# Side-chain recognition between a minibinder and a STAS/SEC14 domain

The target, a STAS/SEC14 domain-containing protein from Verrucomicrobiaceae: MSATLLDAADGIVTITINGRLSPEDLAAAHASAGAYLREWAGGSLLIHGEHFQGWTREGDWADLAFQTANDDLIRKMAIVGDTRWQDLVVIFTAKRMRPFPIEYFPIGQTDEALAWLKS

The starting design, an 86-residue minibinder: VLSDEEEVEEVLDQVDYLEKLVDKLDDEKLPKPLKRKLRREAKLFKRKLRRSYKNGKIDPEVAELFLDRYAGEFLEMIEKAKKKQQ

Co-folded model of the target and the binder:
Amino acid sequence: MSATLLDAADGIVTITINGRLSPEDLAAAHASAGAYLREWAGGSLLIHGEHFQGWTREGDWADLAFQTANDDLIRKMAIVGDTRWQDLVVIFTAKRMRPFPIEYFPIGQTDEALAWLKS
Amino acid sequence: VLSDEEEVEEVLDQVDYLEKLVDKLDDEKLPKPLKRKLRREAKLFKRKLRRSYKNGKIDPEVAELFLDRYAGEFLEMIEKAKKKQQ
Repeated sequence: MSATLLDAADGIVTITINGRLSPEDLAAAHASAGAYLREWAGGSLLIHGEHFQGWTREGDWADLAFQTANDDLIRKMAIVGDTRWQDLVVIFTAKRMRPFPIEYFPIGQTDEALAWLKS
Repeated sequence: VLSDEEEVEEVLDQVDYLEKLVDKLDDEKLPKPLKRKLRREAKLFKRKLRRSYKNGKIDPEVAELFLDRYAGEFLEMIEKAKKKQQ
């Protein structure tokens, strides 16, 4: 699976992304994350994209159901990934339009990302 | 038949169209700060997407998916602002 919920603890849901991300796999991981955000009445996201290889061309990438349902429940989102993808990820997440901060961290800076999420 | 470069530029021209639609909305229905933000976001989106194409990271099909998603976010922001103005 190109997106998997890896962990949900301490107010942080961790999703790992591997290979070419599909909209179906992202939607499933997001649905799982949303369930924890609702149960906790808010929380943060850590996106681990060390092996991210881009997006599939097929599928419904215009589905905004996760954002619509959960934007008000998200405190912070940290993304760890290769800096070559940073500009496209900023576009994909619509960082500047979110009501919560999103920050991108290079591979190897997971501890910095976690510290930022907790601050 | 369009080249890949022409197809990407056509996608980017659709962002200008969205910006023009915002300009047609009555100022009483859409706050000036939001109009300014949407114009700025459109410029940033175009610049980042064009840069990504130049660097070989996207093709026209990927550019189209980002436009479709961007248009959805653009319209959602307008809808949220309208609810606050009611």

The site combines hydrophobic target residues (W55, W61, L64, L88, I91, F92, M97) with charged ones (R57, D87, R96, R98). The binder meets it with helices 2 and 3 and the loop between them. All structures and binding outcomes here are computed predictions, not measurements.

Each trial alters the current lead, which is initially the starting design.

## 1. L65->F and F66->Q

In binder helix 3, L65 rests against target W61, and F66 against W55, L88, I91 and F92. With both substitutions, the predicted hold on the target loosens. The variant has no reliable modeled placement. Putting a polar amide in a hydrophobic patch may be costly, but the added bulk at 65 could also be responsible.

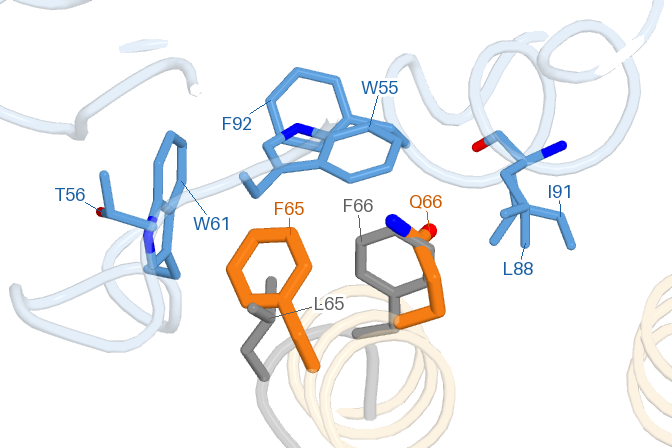
F66->Q and L65->F near target W55, W61, L88, I91 and F92, with old side chains gray, new ones orange and target residues blue. In every panel, a dashed line is a polar contact in that particular model; only those that persist from model to model count as bonds in the text.

## 2. D59->Q and G72->I

The binder's loop residue D59 forms a salt bridge with target R57, while G72 in helix 3 grazes L64. With this pair, predicted binding comes out weaker than for the current lead. The model cannot settle on a bound arrangement. Either the lost charge or crowding at 72 could be the cause.

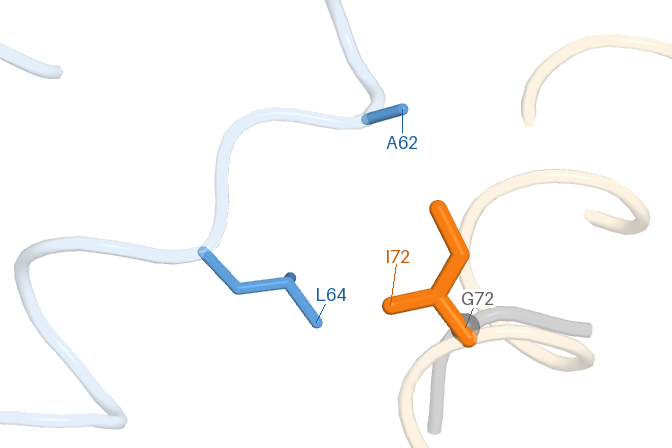
G72->I near target A62 and L64.

## 3. V62->M

V62, in binder helix 3, makes no lasting target contact. Were the binder to take on methionine here, the expected result would be a large improvement in binding. M62 lies against target W55 and R57, so its longer, flexible side chain probably fills space that valine cannot reach. Although binder E76 loses its hydrogen bond to T68, this variant becomes the current lead.

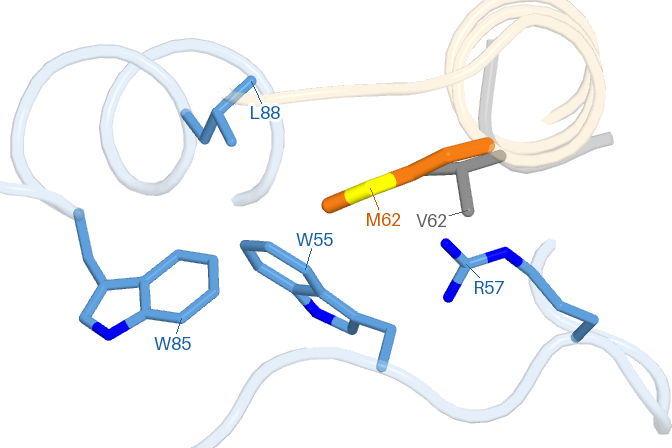
V62->M near target W55, R57, W85 and L88.

## 4. E19->I

E19 sits in binder helix 1, away from the interface. The predicted binding call for E19->I is a gain, and the substitution is kept. I19 does not engage the target either, and binder K37, E41 and K48 each lose an interaction. The contacts do not explain this result.

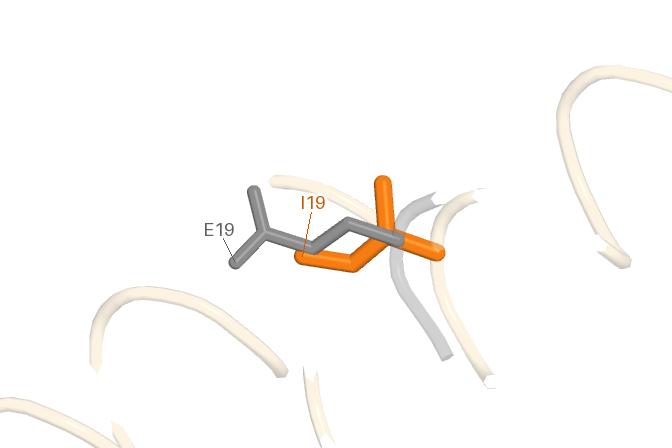
E19->I, with no target residue close enough to draw.

## 5. K57->E and F66->Y

Binder K57, in the loop, brushes target R84, D87 and L88, while F66 occupies its hydrophobic patch. The modeled complex suggests that these substitutions greatly loosen binding relative to the current lead. No dependable bound structure emerges. A buried tyrosine hydroxyl or a new negative charge near D87 might be unfavorable, but the trial cannot separate them.

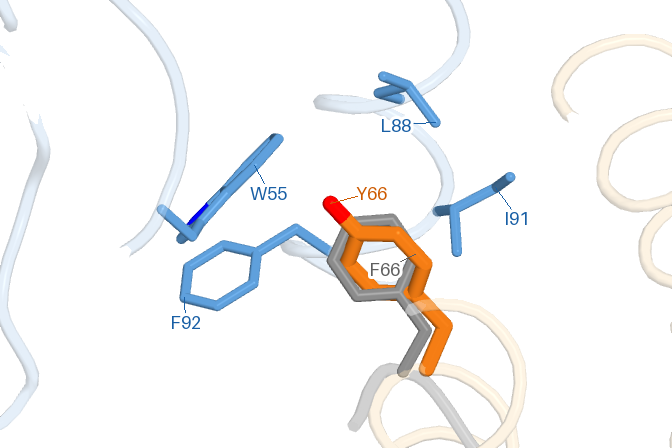
F66->Y near target W55, L88, I91 and F92.

## 6. L65->I

Binder L65 leans on target W61. With L65->I, the predicted hold tightens. Isoleucine keeps W61 and also reaches R57, although binder R69 loses contact with L64. Since the two side chains are isomers, the benefit probably comes from shape, with the earlier branch fitting this surface better. I65 is carried forward.

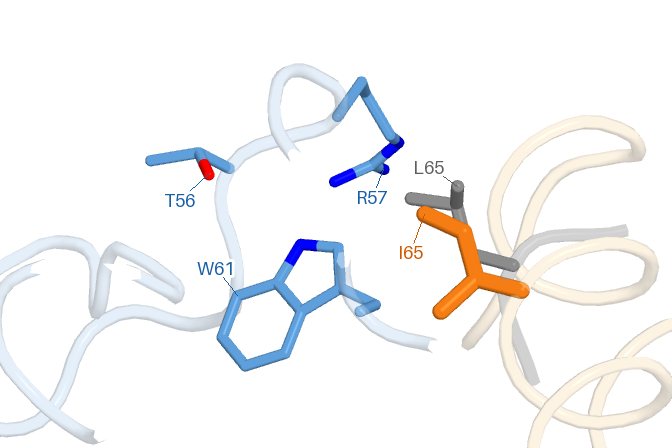
L65->I near target T56, R57 and W61.

## 7. K57->I

In the current lead, binder K57 forms a salt bridge with target D87. With K57->I, predicted binding comes out about equal. I57 lies against W85 and L88, and binder K48 takes up a bridge to D87, among other small rearrangements. These contacts may simply offset those lost. The lead retains K57.

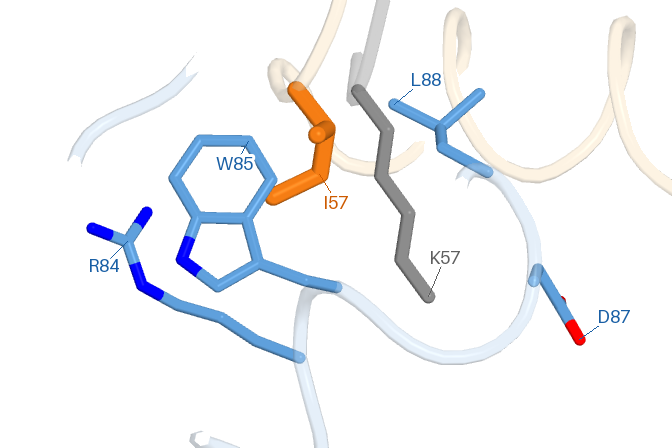
K57->I near target R84, W85, D87 and L88.

## 8. G72->N

Binder G72 has only glancing contact with target L64. Were it to become asparagine, the expected result would be a loss of binding. N72 nevertheless touches L64 and hydrogen-bonds to the backbone of A62. Elsewhere, binder K48 and S52 gain contacts, while K57 approaches the like-charged R84. The contacts give no clear explanation, though both this trial and trial 2 are consistent with limited room at 72. Glycine stays.

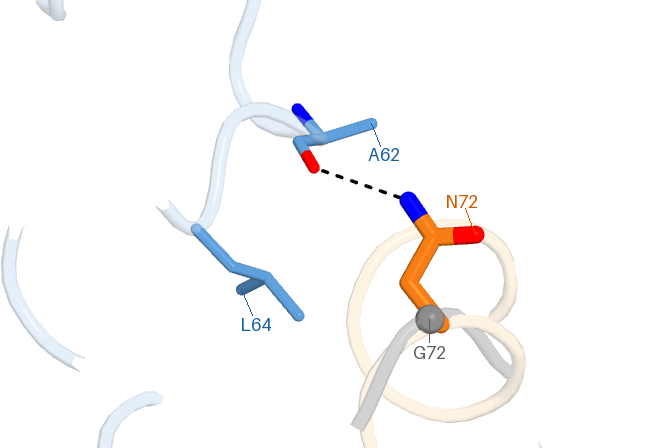
G72->N near target A62 and L64.

## 9. L49->I and E73->D

L49, in binder helix 2, skims target I91. E73, in helix 3, contacts L64 and A94, hydrogen-bonds to Q67 and forms a salt bridge with R98. The predicted binding call for the pair is essentially no change. I49 settles against I91, while the shorter D73 keeps A94 and R98 but gives up L64 and Q67. Binder R69 regains L64. Gains and losses plausibly cancel, and the lead is unchanged.

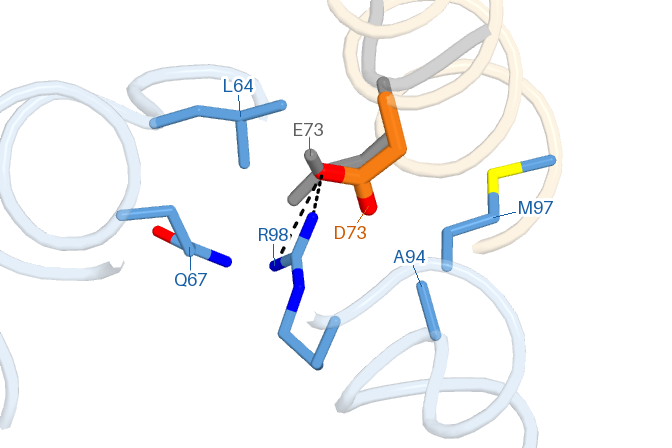
E73->D near target L64, Q67, A94, M97 and R98.

## 10. D68->N and Y70->F

In binder helix 3, D68 lightly touches target A62, and Y70 rests on M97. The modeled complex suggests that the substitutions together tighten binding. N68 and F70 keep the same partners, and binder E73 now reaches M97. Removing a hydroxyl may suit the nonpolar methionine, or removing a charge may help near target D63. Neither effect is isolated, and both substitutions are kept.

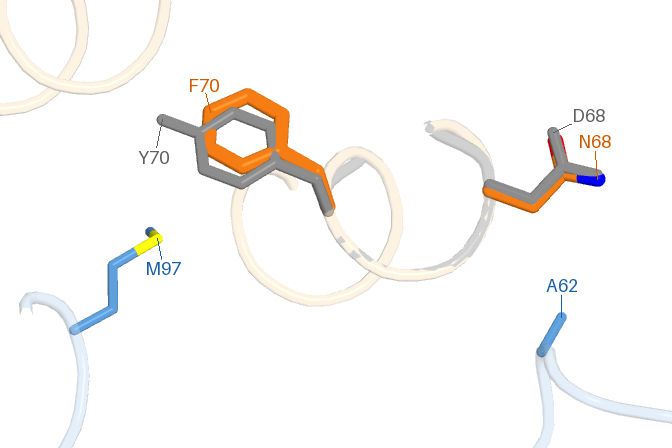
Y70->F and D68->N near target A62 and M97.

## 11. D59->E

Binder D59 pairs with target R57. With D59->E, the predicted hold loosens sharply. E59 finds no stable partner, and binder M62 and I65 also lose R57. The charge is unchanged, so geometry probably matters: aspartate may hold the arginine where its neighbors can lie against it.

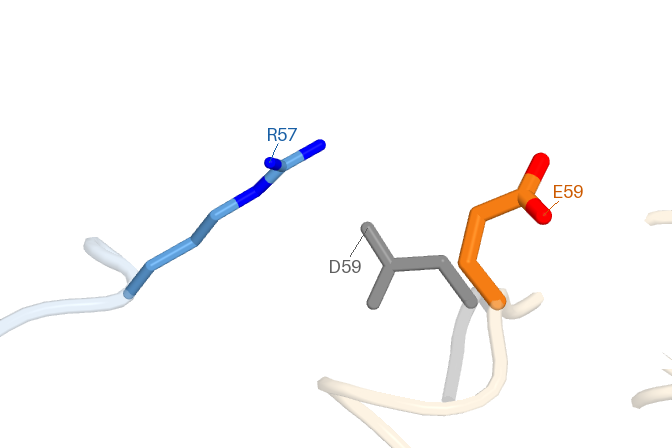
D59->E near target R57.

## 12. F66->D

Binder F66 nestles among target W55, L88, I91 and F92. With F66->D, predicted binding comes out far weaker than for the current lead. The model finds no trustworthy placement. Aspartate removes the ring and offers a charge to a nonpolar surface, both likely penalties.

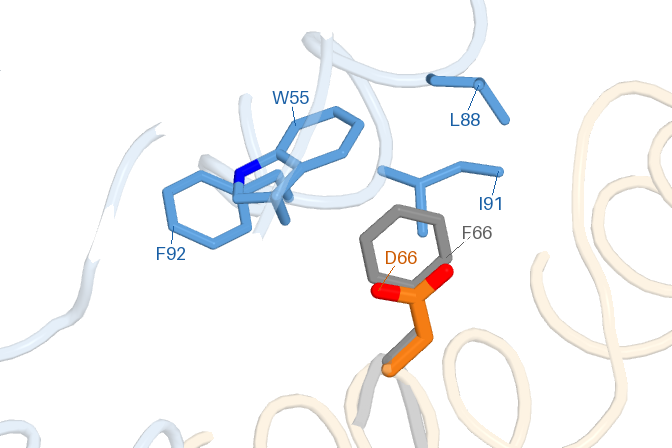
F66->D, with the variant laid onto the earlier design's pose, near target W55, L88, I91 and F92.

## 13. F66->A

Alanine trims the binder's F66, which fills the same patch, to a methyl group. Were the binder to take on this substitution, the expected result would be a large loss of binding. The bound arrangement is again uncertain. Because no polar group is introduced, losing the ring's bulk appears sufficient to undermine the interface.

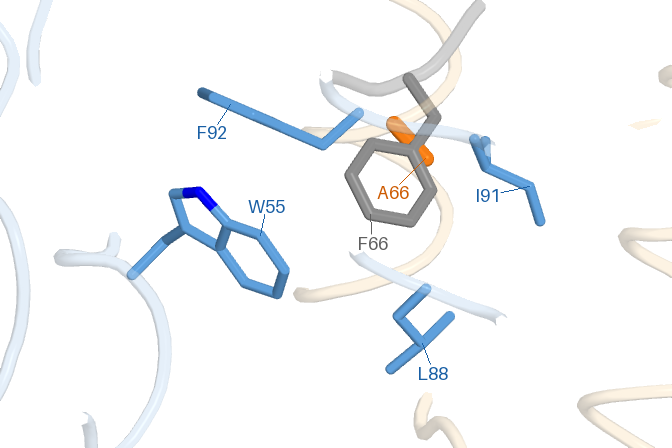
F66->A near target W55, L88, I91 and F92.

## 14. L49->I and E73->D

The pair from trial 9 returns on a lead that now carries N68 and F70. Here binder L49 has no persistent target contact, while E73 touches L64, A94 and M97 and pairs with R98. The predicted binding call is a gain, and both substitutions are kept.

I49 meets I91, D73 retains M97 and the R98 bridge, and binder R69 trades side-chain contact with W61 for L64. This time E73 has no hydrogen bond to Q67 to give up, which may explain the difference. Neither substitution can be credited alone, but their joint value evidently depends on the surrounding sequence.

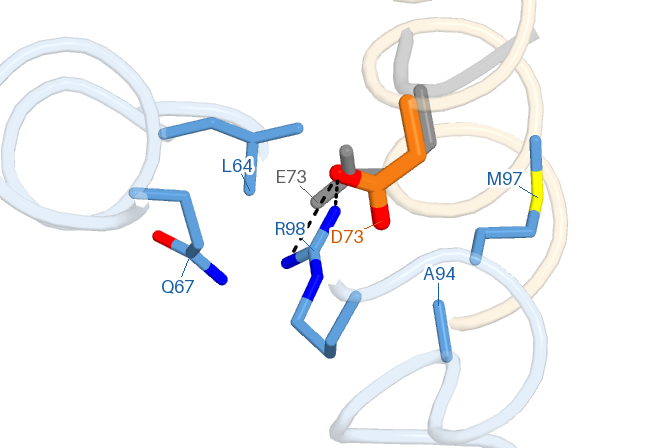
E73->D near target L64, Q67, A94, M97 and R98.

## 15. F66->L

The ring of binder F66 spans target W55, L88, I91 and F92. The modeled complex suggests that F66->L loosens binding. Leucine keeps I91 and F92 but misses W55 and L88, and binder I49 loses I91. A medium-sized hydrophobic group seems to fill only part of the patch, consistent with a milder setback than alanine's.

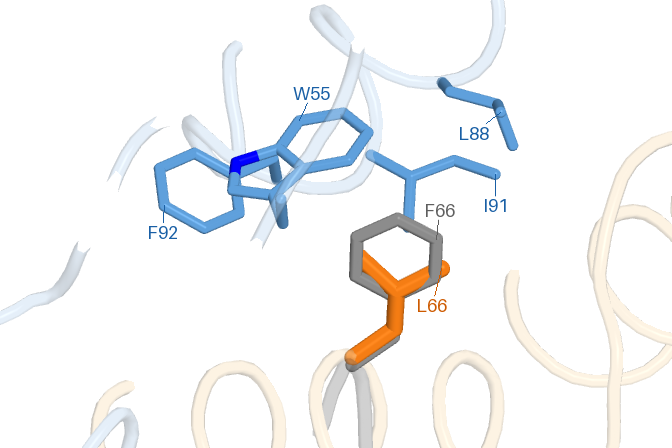
F66->L near target W55, L88, I91 and F92.

## 16. E41->Q

E41, in binder helix 2, lies along target R96 and forms a salt bridge with it. With E41->Q, the predicted hold weakens. Q41 still touches R96 but cannot pair with its charge. Binder K37 loses its hydrogen bond to the R96 backbone, and K48 comes close to the arginine's like charge. The glutamate probably offsets repulsion in this positively charged region, and it stays.

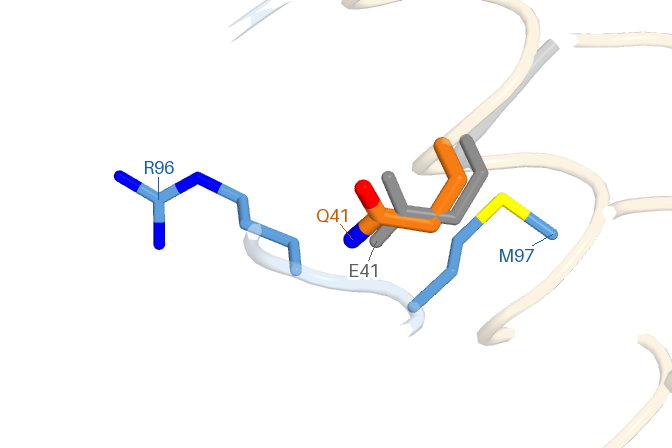
E41->Q near target R96 and M97.

## The resulting design

The best design is the lead from trial 14, carrying E19->I, L49->I, V62->M, L65->I, D68->N, Y70->F and E73->D. Its interface is modeled with confidence, and it is predicted to bind far better than the starting design.

Its sequence: VLSDEEEVEEVLDQVDYLIKLVDKLDDEKLPKPLKRKLRREAKLFKRKIRRSYKNGKIDPEMAEIFLNRFAGDFLEMIEKAKKKQQ

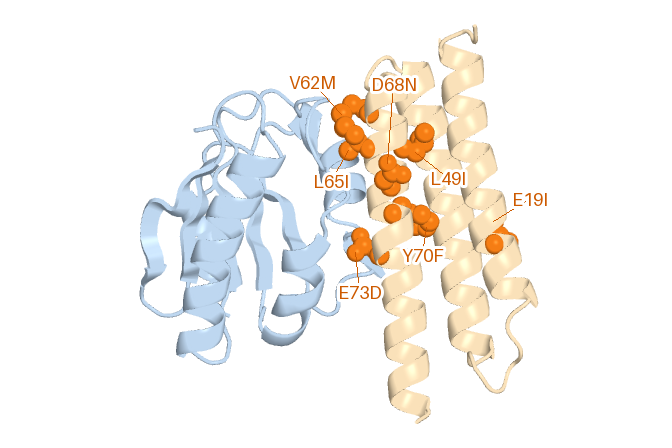
The whole final complex, with the target pale blue, the binder pale orange and side chains that differ from the start as orange spheres.

## What the target wants from a binder

The predictions favor a hydrophobic center built on binder F66, whose ring spans target W55, L88, I91 and F92. Beside it, they favor a long, flexible M62 against W55 and R57, and a branched I65 against R57 and W61. Binder F45 and I49 cover target I91, F70 and M77 cover M97, and R69 hydrogen-bonds to the backbones of W61 and F92, though these roles are not tested singly.

Around this center, the favored design meets the target's arginines with acids: D59 for R57, E41 for R96 and D73 for R98. Position 57 accepts either lysine or isoleucine. The predictions argue against shrinking or charging position 66, lengthening D59, neutralizing E41 and enlarging G72, even where the substitution supplies a new hydrogen bond.